Scientist: A lone phenylalanine sits among the helices at this site on an HNH endonuclease from Nocardia.

The target is: MSTDRDRVAEVLSRIDAANARIERTGELGEQVGGGRAPSRSATFKCASADLHIATQARNQLLIDMVGDAESVPAELAAQLRMTGRHAASVLQIARTGTEQLQRHTFGFITTK

The starting nanobody is: EVQLVESGGGLVQAGGSLRLSCVASGIIIDDHWLAWYRQPPGNERDWVATIHLEKAYYADSVKGRFTVSRDNAKNTLYLQMNSLEPEDTATYYCWDQLYDIWGQGTLVTVSS

A model of the two together, with the target as the first chain:
């Protein structure tokens, strides 16, 4: 029964690794020219994509573990390193959010 | 519906202080990479400060004068600007890395 604990540890490790890679690039303050997004290296872009995917995986794990419950248990939120408010917002997006926000938050539409 | 909204800009005398706010709605920003940028009149958008969790990073031109912070309970990013100089005159924008979204900006004018 360490499968859920192992899944939590894996997703948090992926988030930590992605954040560390972003920090190591030193590209935290790159110039933004002509109203465009900041210029970034391929390394920064890959780490940013990894962070997005890992964050989606954490959010997926949250909704899997909460099941049909009306709210996110405080212990589950803490295990995922989320405040109760943050976890509640993710659950609300899964249940009543727009399809666009669901795709961004989870990588798929959660109400289909 | 996902929005970042800046406020707190205005006219201030050189040597004065202002505190800018960036309120997020539709998403929780607790663990996001968040930044302030500024665009002086007729110039490109320049990086000011970045915050992630408890770590803050600053452009050399604002170190010691500006402090970036967040209040997770209010889902709000702040920029405390002290010892303002006319060269700080700009429209200030907040940016969320994960969603790659910008606020509409708030104008700061520093008069001599």
């Amino acid at each position: 029964m360490s499968t859920d604990r192992d899944r939590v540890a894996e997703v948090l490790s992926r988030i930590d690794a992605a954040n560390a890679r972003i920090e190591r690039t030193g590209e935290l303050g790159e110039q933004v020219g002509g109203g465009r997004a900041p210029s970034r290296s391929a390394t920064f872009k890959c780490a940013s994509a990894d962070l997005h995917i890992a964050t989606q995986a954490r959010n997926q794990l949250l909704i899997d573990m909460v099941g049909d419950a009306e709210s996110v248990p405080a212990e589950l939120a803490a295990q995922l390193r989320m405040t109760g408010r943050h976890a509640a917002s993710v659950l609300q997006i899964a249940r009543t959010g727009t399809e666009q926000l669901q795709r961004h938050t989870f990588g798929f539409i959660t109400t289909k | 519906e996902v929005q970042l909204v800046e406020s707190g800009g205005g006219l201030v005398q050189a040597g004065g202080s202002l505190r800018l706010s960036c309120v997020a709605s539709g998403i929780i920003i607790d663990d996001h990479w968040l930044a302030w940028y500024r665009q002086p009149p007729g110039n490109e958008r320049d990086w000011v400060a970045t915050i992630h969790l408890e770590k803050a990073y600053y452009a050399d031109s604002v170190k010691g004068r500006f402090t970036v912070s967040r209040d997770n309970a209010k889902n709000t990013l702040y920029l405390q600007m002290n010892s303002l100089e006319p060269e700080d005159t700009a429209t200030y924008y907040c940016w969320d890395q994960l969603y790659d979204i910008w606020g509409q900006g708030t104008l700061v004018t520093v008069s001599s």

Colleague: Numbering runs sequentially along each chain. All structures and outcomes here are computed, and only experiments could confirm them.

Scientist: How do the binder mutations D30→T and Y99→L affect recognition?

Colleague: Predicted recognition suffers. In CDR1, D30 gives up a salt bridge to target R85 and a hydrogen bond to T83. In CDR3, leucine keeps target H104 but loses L101 and T105. Either loss could matter.

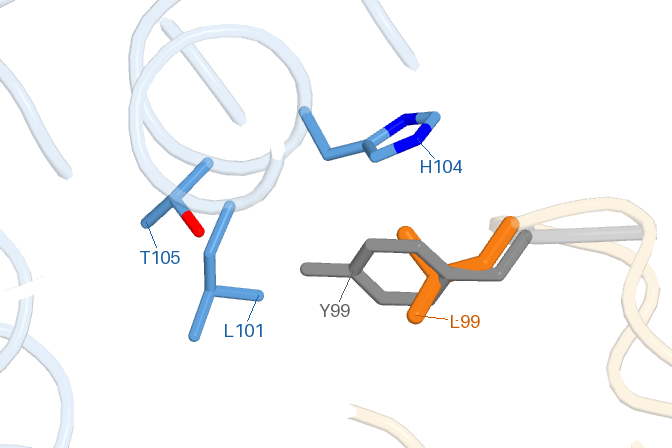
Y99→L near target L101, H104 and T105, with the old side chain gray, the new orange and target residues blue. Throughout, dashed lines are the polar contacts of just the one model drawn; the description keeps to bonds found in a majority of the models.

Scientist: Is the K55→Y, Y57→F design a weaker or stronger partner?

Colleague: Far weaker, the prediction says. In the parent, both CDR2 residues grip target E23, by salt bridge and hydrogen bond. Removing the charge and hydroxyl may release it, though no reliable pose emerges.

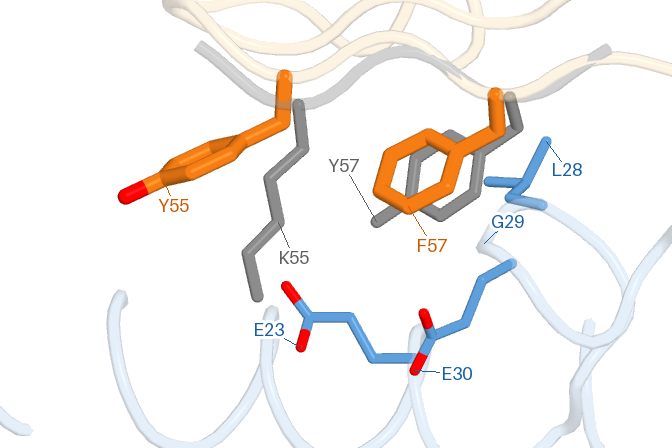
K55→Y and Y57→F near target E23, L28 and E30.

Scientist: Tag D30→H with L98→D: better, worse or tie.

Colleague: Far worse, as modelled. The pose is uncertain, but histidine removes the acid facing target R85, and aspartate puts a charge where leucine lay against target H52 and T55.

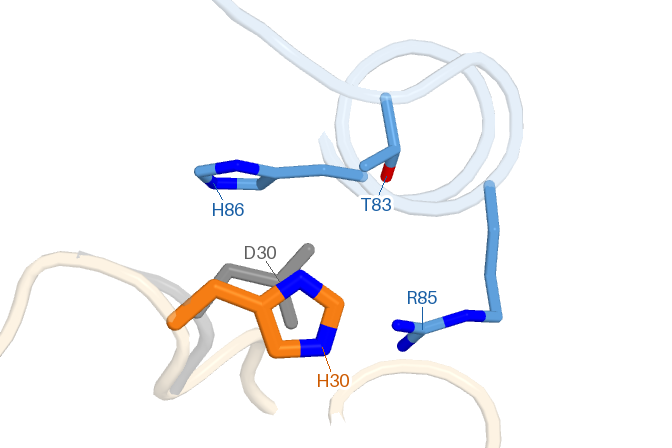
D30→H, overlaid on the parent's pose, near target T83, R85 and H86.

Scientist: Does D30→T with W33→F favour or disfavour binding?

Colleague: It disfavours predicted binding. The bonds to target R85 and T83 go, and the binder shifts. Phenylalanine still meets target I22 and L28 but lacks tryptophan's ring nitrogen for hydrogen bonding to N19.

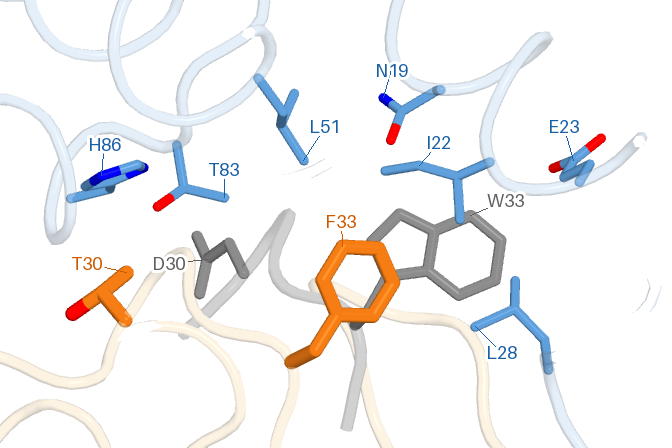
D30→T and W33→F near target N19, I22, T83 and H86.

Scientist: W33→Y with H52→N: good idea or bad?

Colleague: Bad; expected binding drops. Tyrosine reaches target L51, but both mutated positions lose target N19. The shifted pose also costs binder D30 its polar partners.

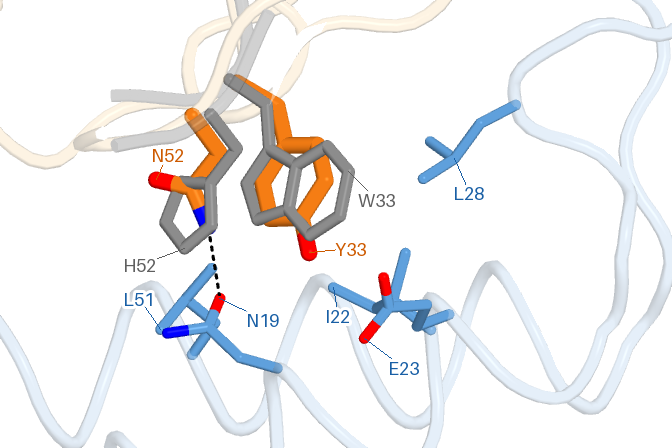
W33→Y and H52→N near target N19, I22 and L51.

Scientist: Would I28→E with T50→Y help or hurt?

Colleague: Neither, really, by prediction. Glutamate gains a salt bridge to target R85, while tyrosine trades a hydrogen bond to target L28's backbone for contact with P38 and F44. The pose shifts, and lost framework packing against target V32 may cancel those gains.

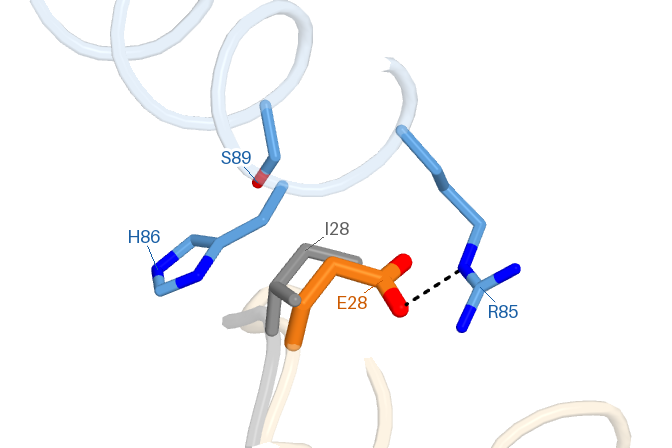
I28→E near target R85, H86 and S89.

Scientist: What do D31→Y and H52→Y do to recognition?

Colleague: Modelled recognition suffers. Y31 reaches target R81 and M82, and Y52 hydrogen bonds to target N19. Those additions apparently cannot repay the losses, including D31's salt bridge to target R58.

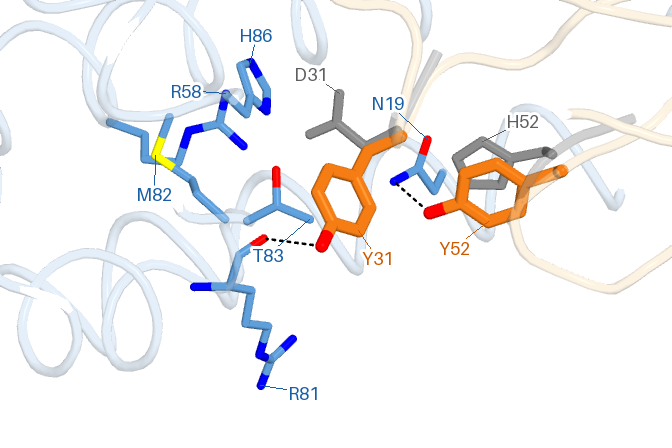
D31→Y and H52→Y near target N19, R58, R81 and M82.

Scientist: Does Y99→F with D100→E make a weaker or stronger partner?

Colleague: Stronger, it appears from the prediction, and this becomes the parent. F99 keeps target L101 and H104 without the hydrogen bond to T105, suggesting the ring matters more than the hydroxyl. E100 finds no lasting partner, while binder W102 gains hydrogen bonds to the target backbone at G35 and R36. Neither mutation can be credited alone.

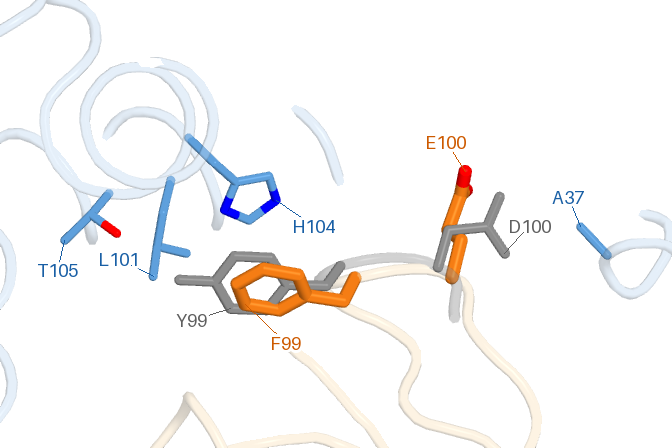
Y99→F and D100→E near target A37, L101, H104 and T105.

Scientist: Better, worse or tie for I28→L with D31→E?

Colleague: Predicted to be far worse. Position 28 moves from target H86 to I93, while glutamate keeps the bridge to target R58. Binder W47 loses target L28, but these contacts hardly explain so large a drop.

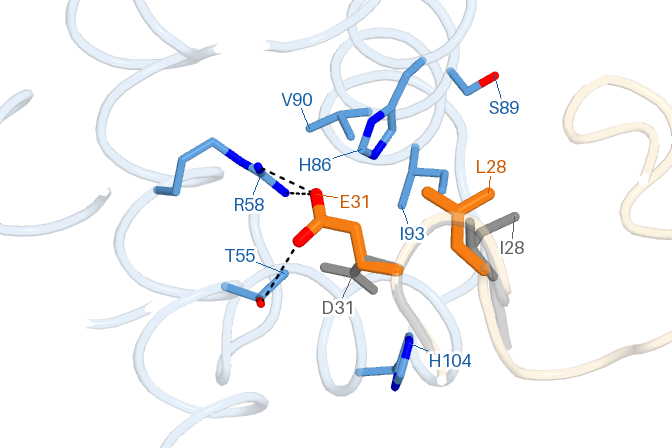
I28→L and D31→E near target R58, H86 and I93, with the parent overlaid on the new pose.

Scientist: Comment on whether K55→S with F99→Y favours or disfavours binding.

Colleague: It disfavours computed binding. Tyrosine regains target T105 but loses L101, and short, neutral serine cannot replace lysine's salt bridge to target E23.

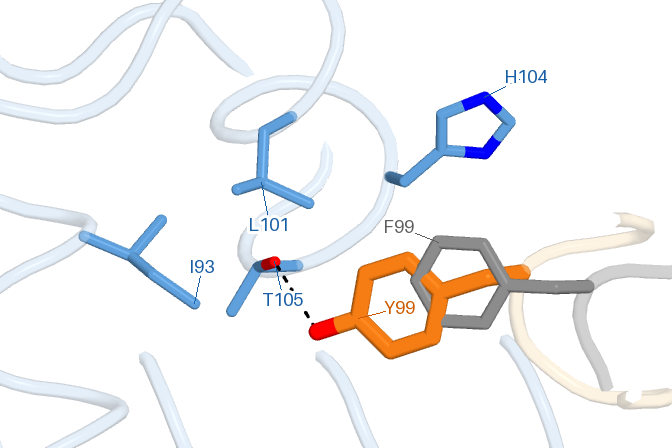
F99→Y near target L101, H104 and T105.

Scientist: K55→R with Y57→F: good idea or bad?

Colleague: Bad; predicted binding falls. Arginine preserves the bridge to target E23, but phenylalanine loses the hydrogen bond to it and the contact with target L28. That suggests tyrosine matters here, though arginine may also cost something.

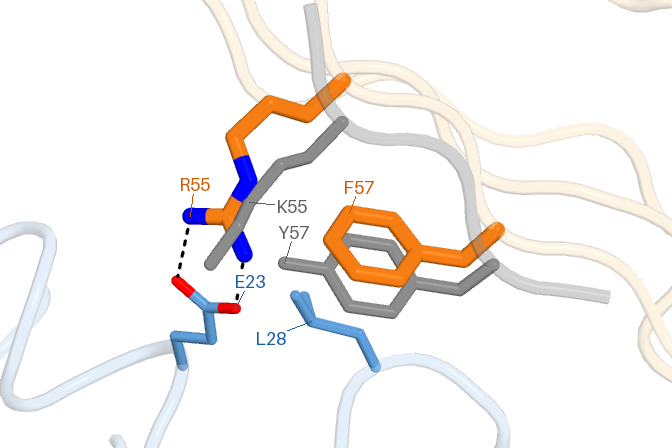
K55→R and Y57→F near target E23 and L28.

Scientist: Would G26→Q with L98→F help or hurt?

Colleague: Hurt, as modelled. Position 26 only grazes the target either way. F98 keeps target H52 and adds H104, while binder Q97 loses its hydrogen bond to target S48. The bulkier ring may disturb CDR3.

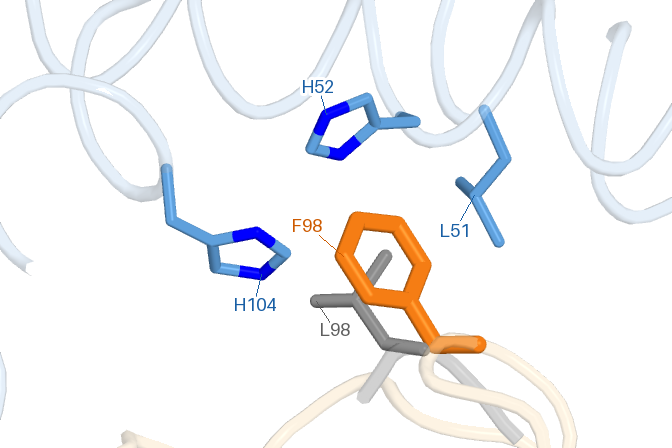
L98→F near target L51, H52 and H104.

Scientist: Help me understand how H52→T with W95→F affects recognition.

Colleague: Predicted recognition improves, making this the new parent. Histidine rested against target N19, whereas threonine hydrogen bonds to target E23. F95 gives up tryptophan's contacts with target A37 and P38. The binder shifts, bringing its W33 against target F44 and A47. The smaller side chains may permit this reseating, but their contributions cannot be separated.

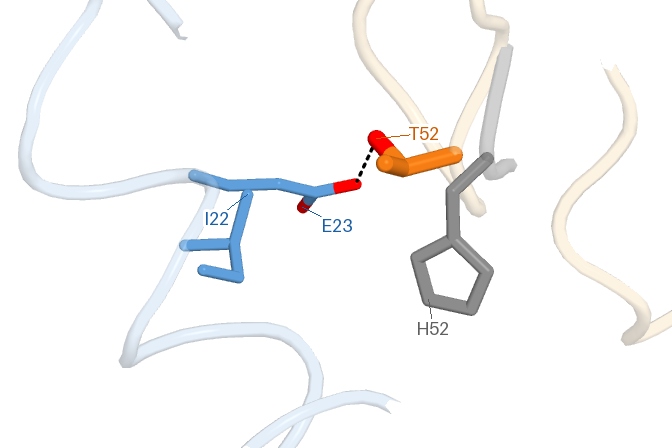
H52→T near target I22 and E23, with the earlier binder overlaid on the new pose.

Scientist: Is the T52→H, F99→Y design weaker or stronger?

Colleague: Far weaker, by prediction. Histidine leaves target E23 for N19, and binder W33 loses target F44 and A47. Position 99 keeps target H52 and H104, so the CDR2 mutation seems the likelier cause.

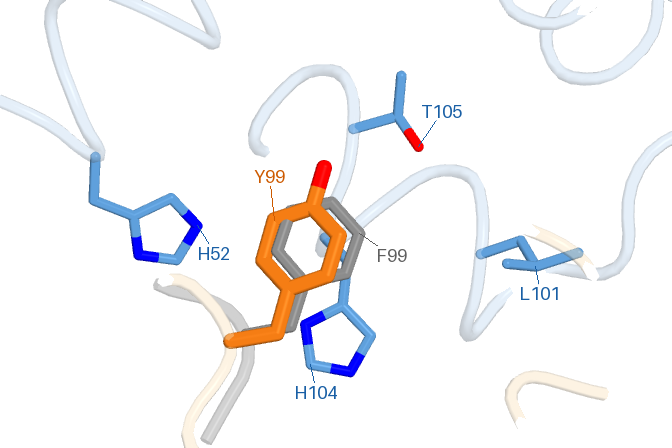
F99→Y near target H52, L101, H104 and T105.

Scientist: Tag Y57→S with L98→F: better, worse or tie.

Colleague: Far worse, as computed. Serine keeps target L28 but loses E27. Leucine lay against target L51 and H52, its backbone hydrogen bonding to the latter; phenylalanine meets S48 instead, in a shifted pose. Both may fit their surfaces poorly.

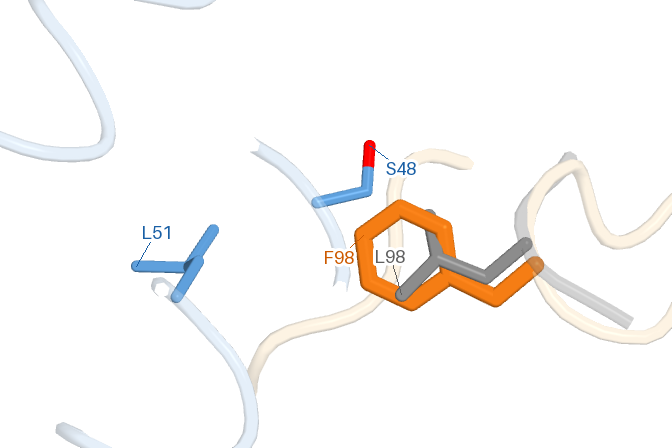
L98→F near target S48 and L51, with the parent overlaid on the new pose.

Scientist: Does I28→V with L98→Q favour or disfavour binding?

Colleague: It strongly disfavours predicted binding. Valine trades target R85 for S89, and polar glutamine only brushes the surface leucine covered, probably sacrificing hydrophobic packing. Binder T52 also loses target E23.

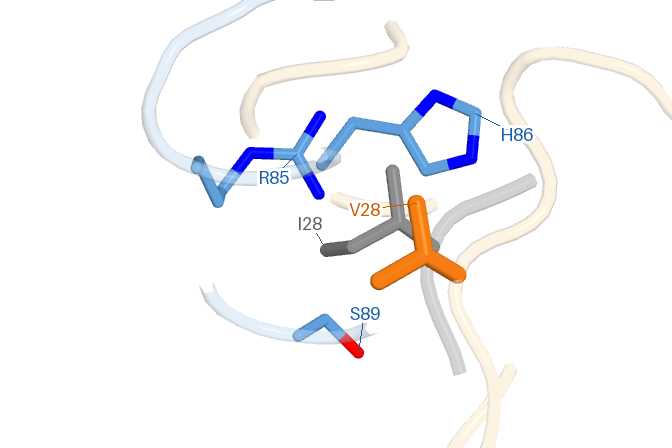
I28→V near target R85, H86 and S89.

Scientist: Which design comes out best overall?

Colleague: The one carrying H52→T, W95→F, Y99→F and D100→E, predicted to bind far better than the start: EVQLVESGGGLVQAGGSLRLSCVASGIIIDDHWLAWYRQPPGNERDWVATITLEKAYYADSVKGRFTVSRDNAKNTLYLQMNSLEPEDTATYYCFDQLFEIWGQGTLVTVSS

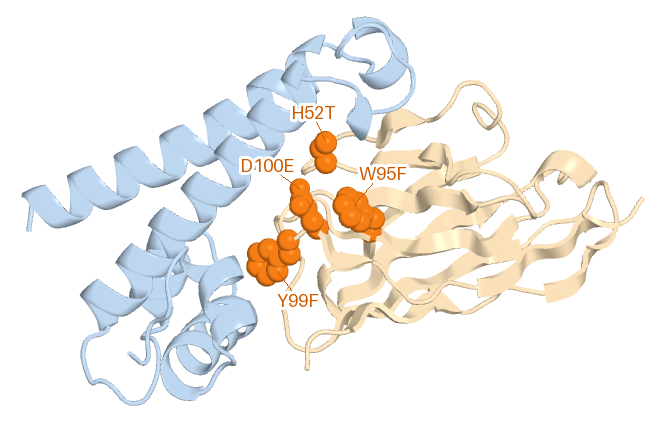
The final complex, target pale blue and binder pale orange, with mutated side chains as orange spheres.

Scientist: What does this target want from a binder?

Colleague: The predictions favour aspartates at binder 30 and 31, facing target R85 and R58, and tryptophan at 33, hydrogen bonding to target N19 and nestling among I22, F44 and L51. In CDR2, they favour small, polar T52 and lysine at 55 beside target E23, with Y57 against target E27 and L28. In CDR3, they favour leucine at 98 against target L51 and H52, and phenylalanine at 99 against target H52 and H104.

They argue against removing the CDR1 acids, shrinking W33, stripping target E23 of polar partners, or putting charged, polar or aromatic residues at binder 98. Because the mutations come in pairs, each single-position preference remains an inference.